Side-chain changes in a minibinder against ribosomal protein bL21

The target is the bacterial large ribosomal subunit protein bL21.

Target sequence: MFAIIETGGKQYKVSPDDKVKVGKLGPKEGFEVGHQVVMDKVLAISDDNKVTVGTPYVSGATVKVQVLSNGRTKKIEIFKMKPRKAHRKHGTHRQGFTIIKVDEIVGGSNGA

Starting sequence of the 65-residue minibinder: GYSIAELVRRIRRLAERLKNPELVRNIREAIGEVIREYAEDKNEERARIKLEFLLDVVEERLRSQ

All structures and binding effects described here are computed, and none has been measured.

The first design makes two changes to the binder, Asn26Glu in helix 2 and Ile49Asn in helix 3. Asn26 lies against target Lys50 and Val51, and Ile49 against target Gln11. The pair is predicted to weaken binding greatly, so the starting sequence remains the working design. Glu26 hydrogen-bonds to the backbone of target Val51, and the new asparagine to Gln11. These bonds may be a poor exchange for the lost packing, although neither change can be blamed alone.

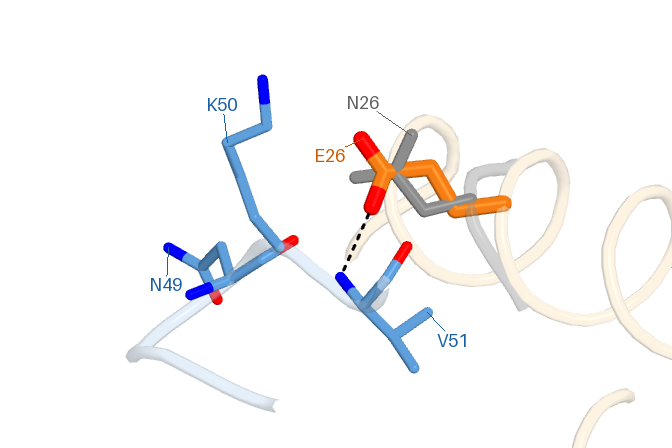
Asn26Glu beside target Asn49, Lys50 and Val51, with the old side chain in gray, the new one in orange and target residues in blue. Dashes in these pictures mark polar contacts in a single prediction; the text follows the consensus of the predictions, so the two can differ.

Val57Thr alters a helix 3 residue that only grazes target Ser46. Predicted binding is essentially unchanged, and valine stays. Threonine, which has much the same shape, brushes target Ser46 and Val51, perhaps too lightly for its hydroxyl to matter.

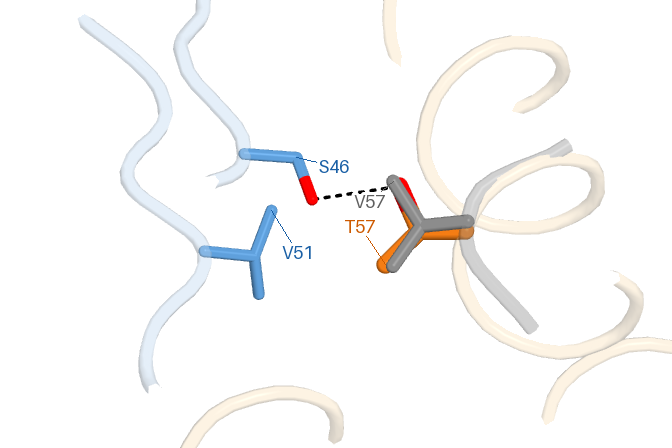
Val57Thr with target Ser46 and Val51.

Arg46His replaces a helix 3 arginine that forms a salt bridge with target Glu6 and rests on target Pro56. The calculation favors the change, and it enters the working design. His46 hydrogen-bonds to Glu6 and fits against target Leu43 and Tyr57. Elsewhere, binder Glu37, Glu45 and Val57 gain contact with target Pro56, Gln11 and Val51, respectively. A compact polar ring probably suits a site where a carboxylate adjoins hydrophobic side chains.

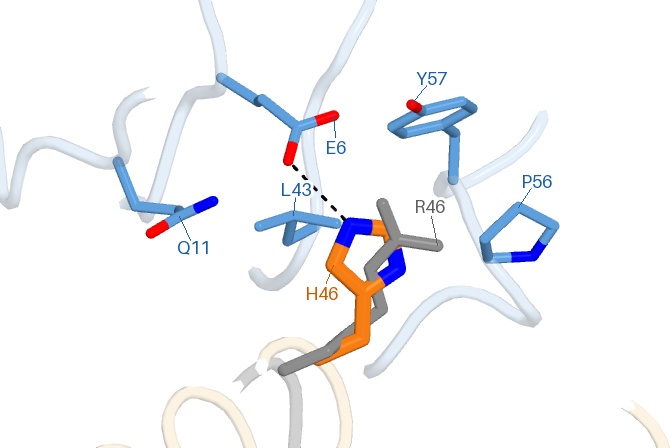
Arg46His among target Glu6, Leu43, Pro56 and Tyr57.

His46Phe exchanges that histidine, with its bond to target Glu6 and its packing against Leu43 and Tyr57, for a nonpolar ring. The predicted effect is strongly negative, and histidine is retained. Phe46 touches target Leu43 and Pro56 but loses Tyr57 and cannot hydrogen-bond to Glu6, which suggests that this position needs a donor for the carboxylate.

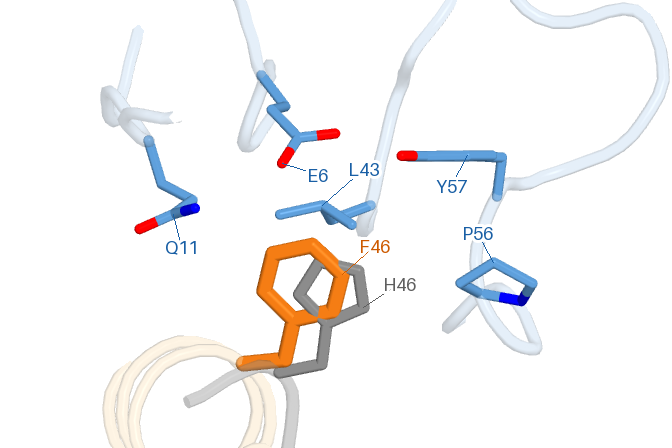
His46Phe with target Glu6, Leu43, Pro56 and Tyr57.

Ile49Thr shortens the binder side chain that leans on target Gln11. The calculation registers no real difference, and the working design keeps isoleucine. Thr49 still meets Gln11, although binder Arg61 loses a hydrogen bond to target Asn49. A smaller beta-branched residue appears sufficient here.

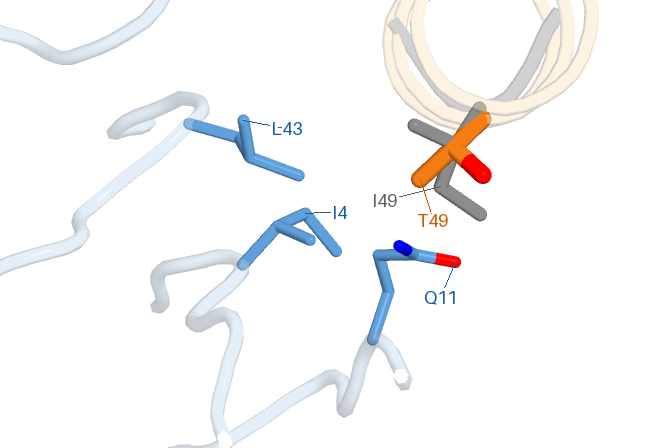
Ile49Thr near target Ile4, Gln11 and Leu43.

The next design combines His46Tyr and Lys50Val in helix 3. His46 engages target Glu6, Leu43 and Tyr57, while binder Lys50 lies along Leu43 and hydrogen-bonds to the backbone of Gly54 and Pro56 in a target loop. The combination is heavily disfavored and is dropped. Tyr46 bonds to the Gly54 backbone and touches Gly54 and Pro56, while Val50 reaches only target Val53. Binder Val34, Glu37 and Glu45 also lose contacts. Losing the bond to Glu6, the lysine's hold on the loop, or both could be responsible.

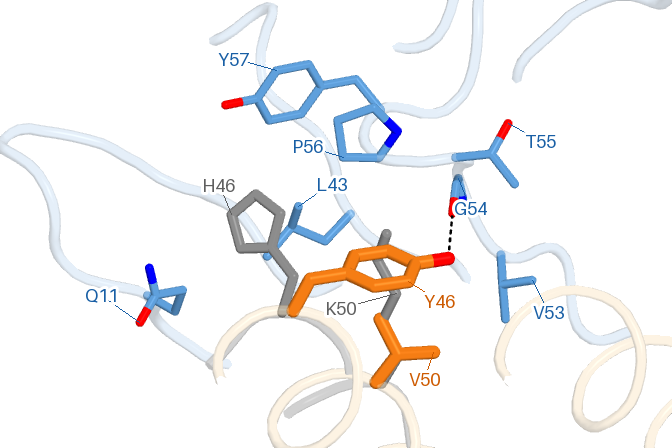
His46Tyr and Lys50Val with target Leu43, Val53, Gly54, Pro56 and Tyr57.

Lys50Val alone removes the binder lysine from target Leu43, Gly54 and Pro56 while leaving His46 in place. It is predicted to weaken binding greatly and is not kept. Val50 again settles on target Val53, His46 loses its bond to target Glu6, and binder Val34 and Glu45 lose packing. This change is thus enough for a large loss, probably because valine has neither the reach nor the amino group to engage the loop's backbone carbonyls.

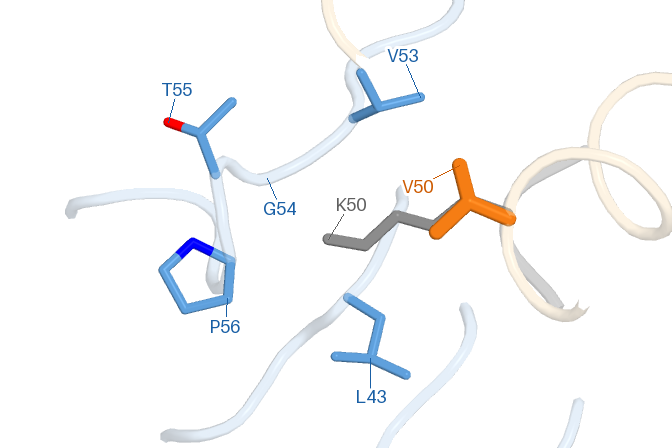
Lys50Val beside target Leu43 and the stretch from Val53 to Pro56.

Phe53Ile changes a helix 3 residue whose ring lies across the target's strands, touching Phe2, Ile4, Ala44, Ile45 and Ser46. The calculation strongly disfavors it, and phenylalanine remains. No reliable arrangement of the complex emerges, so the new contacts are unknown. Isoleucine is also hydrophobic, but presumably cannot cover this largely nonpolar patch as a broad, flat ring does.

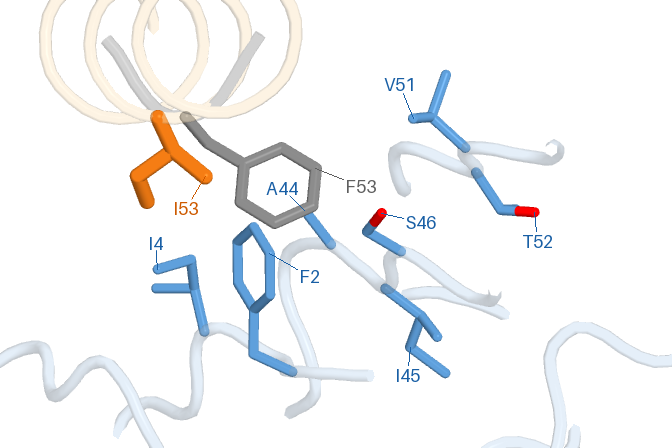
Phe53Ile laid onto the working design's pose, with target Phe2, Ile4, Ala44, Ile45 and Ser46.

Glu60Tyr and Arg61Ile come together near the end of helix 3. Glu60 has no consistent partner on the target, whereas Arg61 hydrogen-bonds to target Asn49 and the backbone of Asp48. The predicted effect is negative, and neither change is adopted. Tyr60 likewise finds no lasting contact, Ile61 only skims Asp48, and binder Val57 loses its packing against target Val51. The loss of arginine's bonds to this polar loop is the likelier cause, though the two changes are not separated.

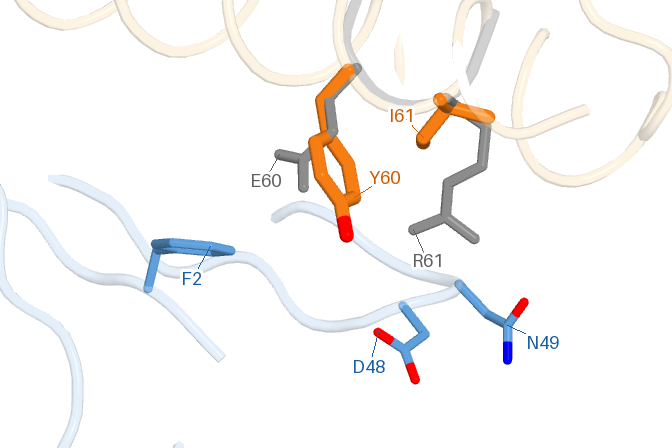
Arg61Ile and Glu60Tyr with target Phe2, Asp48 and Asn49.

Another design pairs Ala30Asp with Lys50Ala. Ala30, in helix 2, sits against target Val53, and binder Lys50 contacts target Leu43, Gly54 and Pro56. Binding is predicted to weaken sharply, so the working design stands. The variant cannot be placed on the target with confidence. A charge facing nonpolar Val53 and the removal of the lysine's backbone bonds are both plausible causes.

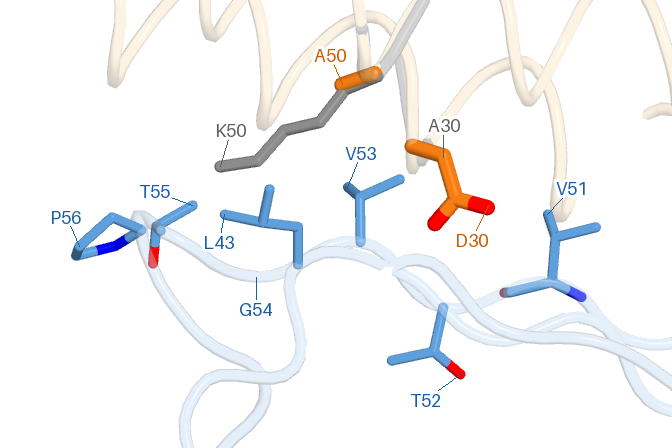
Lys50Ala and Ala30Asp superimposed on the working design's pose, with target Leu43, Val53, Gly54 and Pro56.

Asn26Trp replaces the helix 2 asparagine that touches target Lys50 and Val51 and, in the working design, hydrogen-bonds to the Val51 backbone. The predicted effect is large and negative, and asparagine is kept. Trp26 retains only the contact with target Lys50, while binder Glu37 and His46 part from target Pro56 and Tyr57, respectively. The bulky indole seems unable to approach the target backbone as the small amide does.

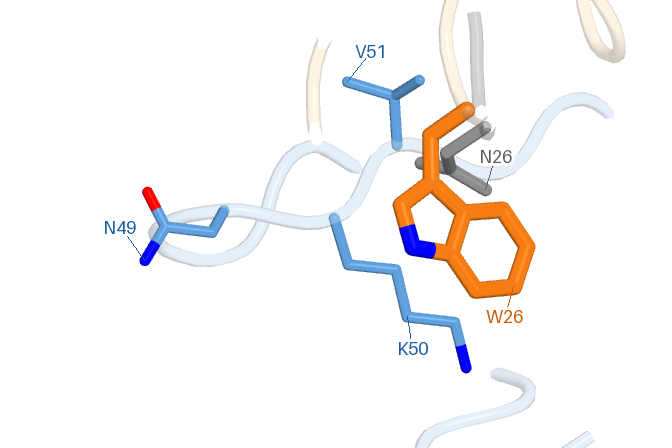
Asn26Trp next to target Asn49, Lys50 and Val51.

Ile49Thr and Lys50Val are then combined, altering the binder residues that meet target Gln11 and target Leu43, Gly54 and Pro56, respectively. The calculation strongly disfavors the pair, which is set aside. Thr49 keeps Gln11, Val50 moves to target Val53, and binder His46 loses its bond to target Glu6. The pattern repeats that of Lys50Val alone, so the missing lysine most likely explains it.

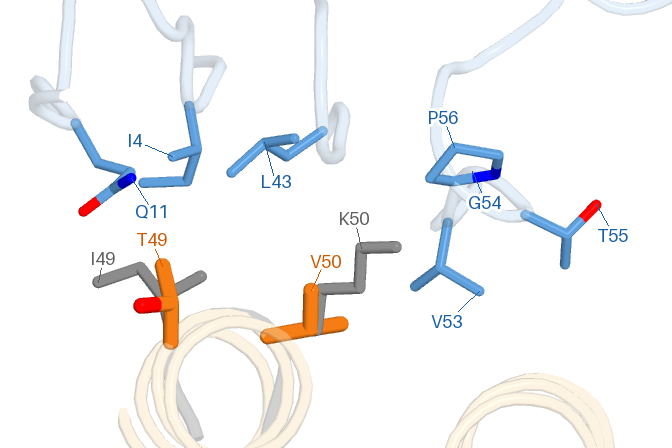
Lys50Val and Ile49Thr with target Gln11, Leu43, Val53, Gly54 and Pro56.

Lys50Ile with Arg61Thr replaces two basic binder residues, the lysine bonded to target Gly54 and Pro56 and the arginine bonded to target Asp48 and Asn49. This design is predicted to weaken binding and is not carried forward. Ile50 preserves the lysine's contact with target Leu43 and adds Val53, while Thr61 scarcely reaches Asn49 and helix 2 loses some packing. The penalty is smaller than with valine at position 50, possibly because isoleucine still covers Leu43, but the second change clouds that comparison.

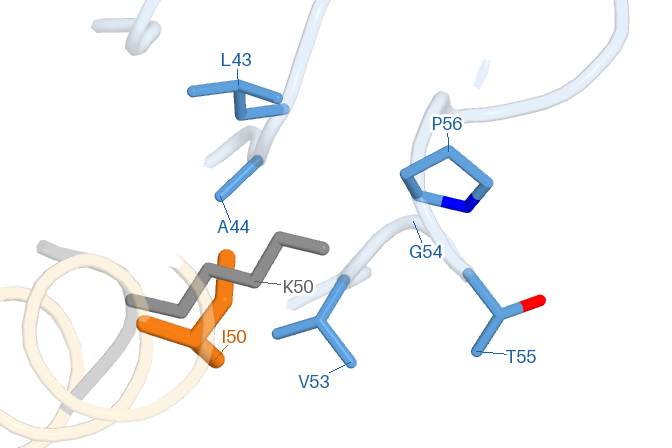
Lys50Ile among target Leu43, Val53, Gly54 and Pro56.

His46Tyr is now made by itself, at the binder position facing target Glu6, Leu43 and Tyr57. The predicted effect is about neutral, and histidine stays. Tyr46 hydrogen-bonds to target Glu6 and Tyr57 and lies against Glu6, Leu43 and Pro56, while binder Glu45 loses its packing against target Gln11. Since tyrosine differs from phenylalanine only by a hydroxyl, the result supports the idea that a ring here must also donate a bond to Glu6.

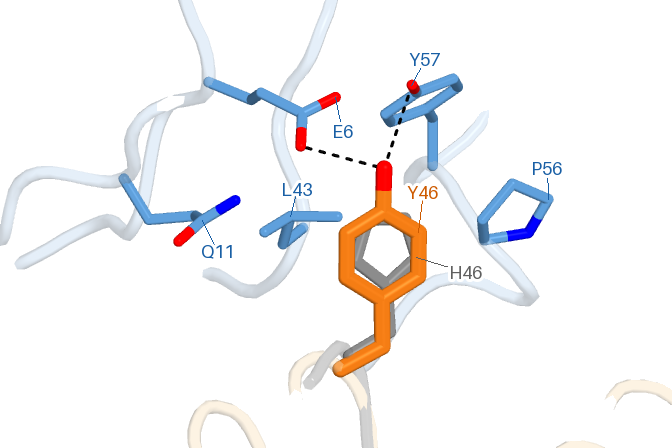
His46Tyr with target Glu6, Leu43, Pro56 and Tyr57.

Phe53Val puts a small branched side chain in place of the binder ring that spans target Phe2, Ile4 and Ala44 to Ser46. Predicted binding weakens greatly, and the change is discarded. As with isoleucine, the calculation finds no dependable binding geometry. The two results together suggest that hydrophobicity is insufficient here without the ring's size and shape.

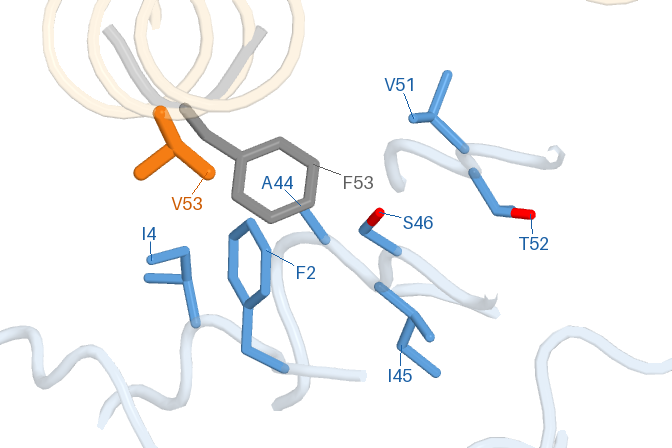
Phe53Val overlaid on the working design's pose, with target Phe2, Ile4, Ala44, Ile45 and Ser46.

Ile49Phe enlarges the binder residue resting on target Gln11. It is strongly disfavored by the calculation, and isoleucine remains. Phe49 still touches Gln11, and the only contact lost is between binder Val57 and target Val51. The contacts do not explain so large an effect, though the ring may be too bulky for a site that accepts isoleucine and threonine.

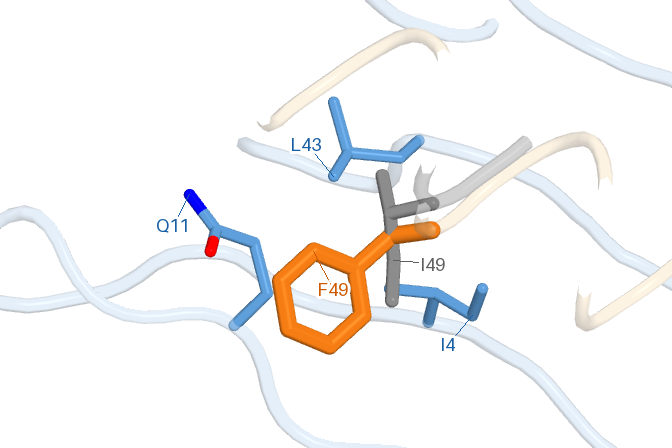
Ile49Phe near target Ile4, Gln11 and Leu43.

Glu45Thr and Val57Ile change two separate parts of helix 3. Glu45 lies against target Gln11 and hydrogen-bonds to it, and Val57 touches target Val51. The pair is predicted to strengthen binding, and both changes join the working design. Thr45 hardly meets Gln11, whereas Ile57 fits against both target Ser46 and Val51. Binder Glu22 now touches target Asn49, Asn26 bonds to that residue's backbone, and Arg61 forms a salt bridge with target Asp48, although Asn26 and binder Leu54 give up packing against target Lys50 and Val51, respectively. Isoleucine's extra carbon may fill space beside the Asp48 loop, but the gain cannot be assigned to either change alone.

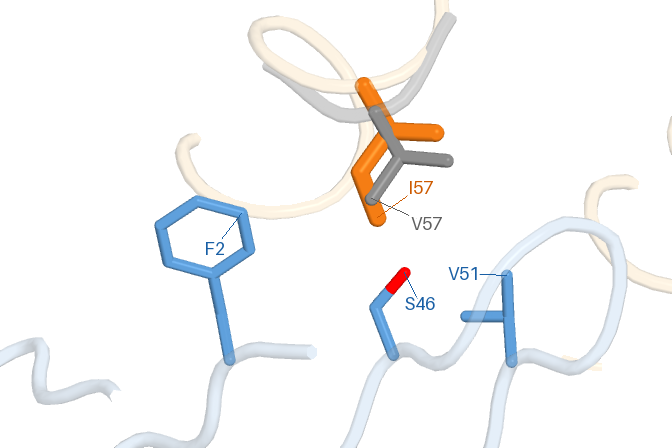
Val57Ile with target Phe2, Ser46 and Val51.

Glu22Tyr and Ala30Tyr introduce aromatic rings into helix 2, where Glu22 touches target Asn49 and Ala30 touches target Val53. The predicted effect is strongly negative, and both are rejected. The modelled complex is too uncertain to show new contacts. Tyrosine may not fit the space that alanine occupies against Val53, though a contribution from position 22 cannot be excluded.

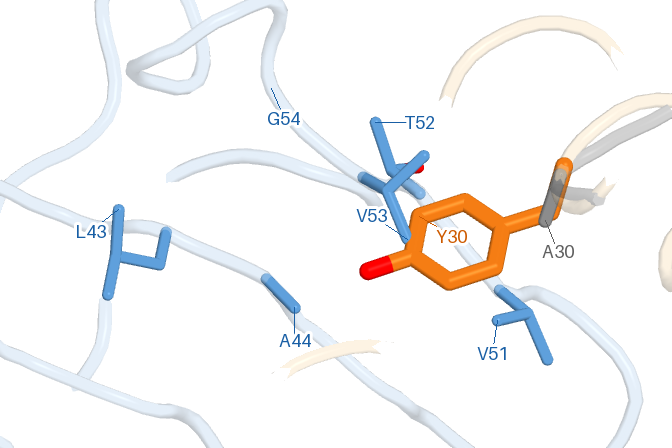
Ala30Tyr placed on the working design's pose, with target Val51, Thr52, Val53 and Gly54.

The best design overall carries Glu45Thr, Arg46His and Val57Ile. The calculation strongly favors it over the starting sequence and models its interface with confidence.

Final sequence: GYSIAELVRRIRRLAERLKNPELVRNIREAIGEVIREYAEDKNETHARIKLEFLLDIVEERLRSQ

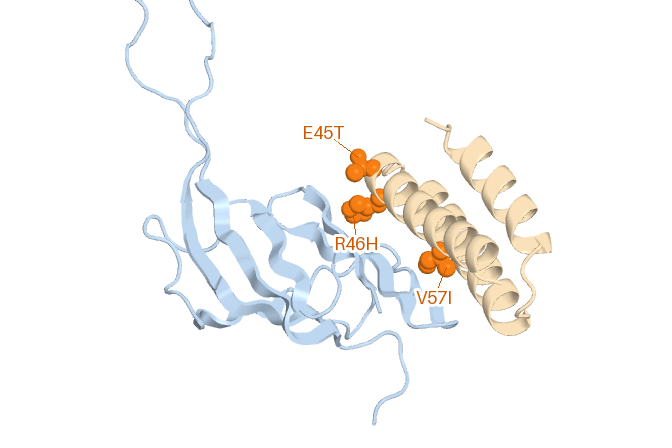
The whole final complex, with the target in pale blue, the binder in pale orange and the side chains that differ from the start as orange spheres.

Against this face of bL21, the predictions favor a binder whose helix 3 covers the nonpolar strand surface and hydrogen-bonds to its margins. Binder position 53 does best with phenylalanine over target Phe2, Ile4 and Ala44 to Ser46, and position 50 with a lysine that crosses target Leu43 to reach the backbone of Gly54 and Pro56. Position 46 favors a ring that can donate a hydrogen bond to target Glu6, either histidine or tyrosine. Isoleucine or threonine serves at position 49. On the less direct evidence of paired changes, isoleucine suits position 57, alongside threonine at 45, and arginine suits position 61, opposite target Asp48 and Asn49.

On helix 2, the predictions favor keeping asparagine at position 26, near the target backbone, and probably alanine at 30, against target Val53. They argue against bulky aromatic residues at binder positions 26 and 49, a purely nonpolar ring at 46, smaller aliphatic residues at 50 and 53 and, more tentatively, charge or bulk at 30.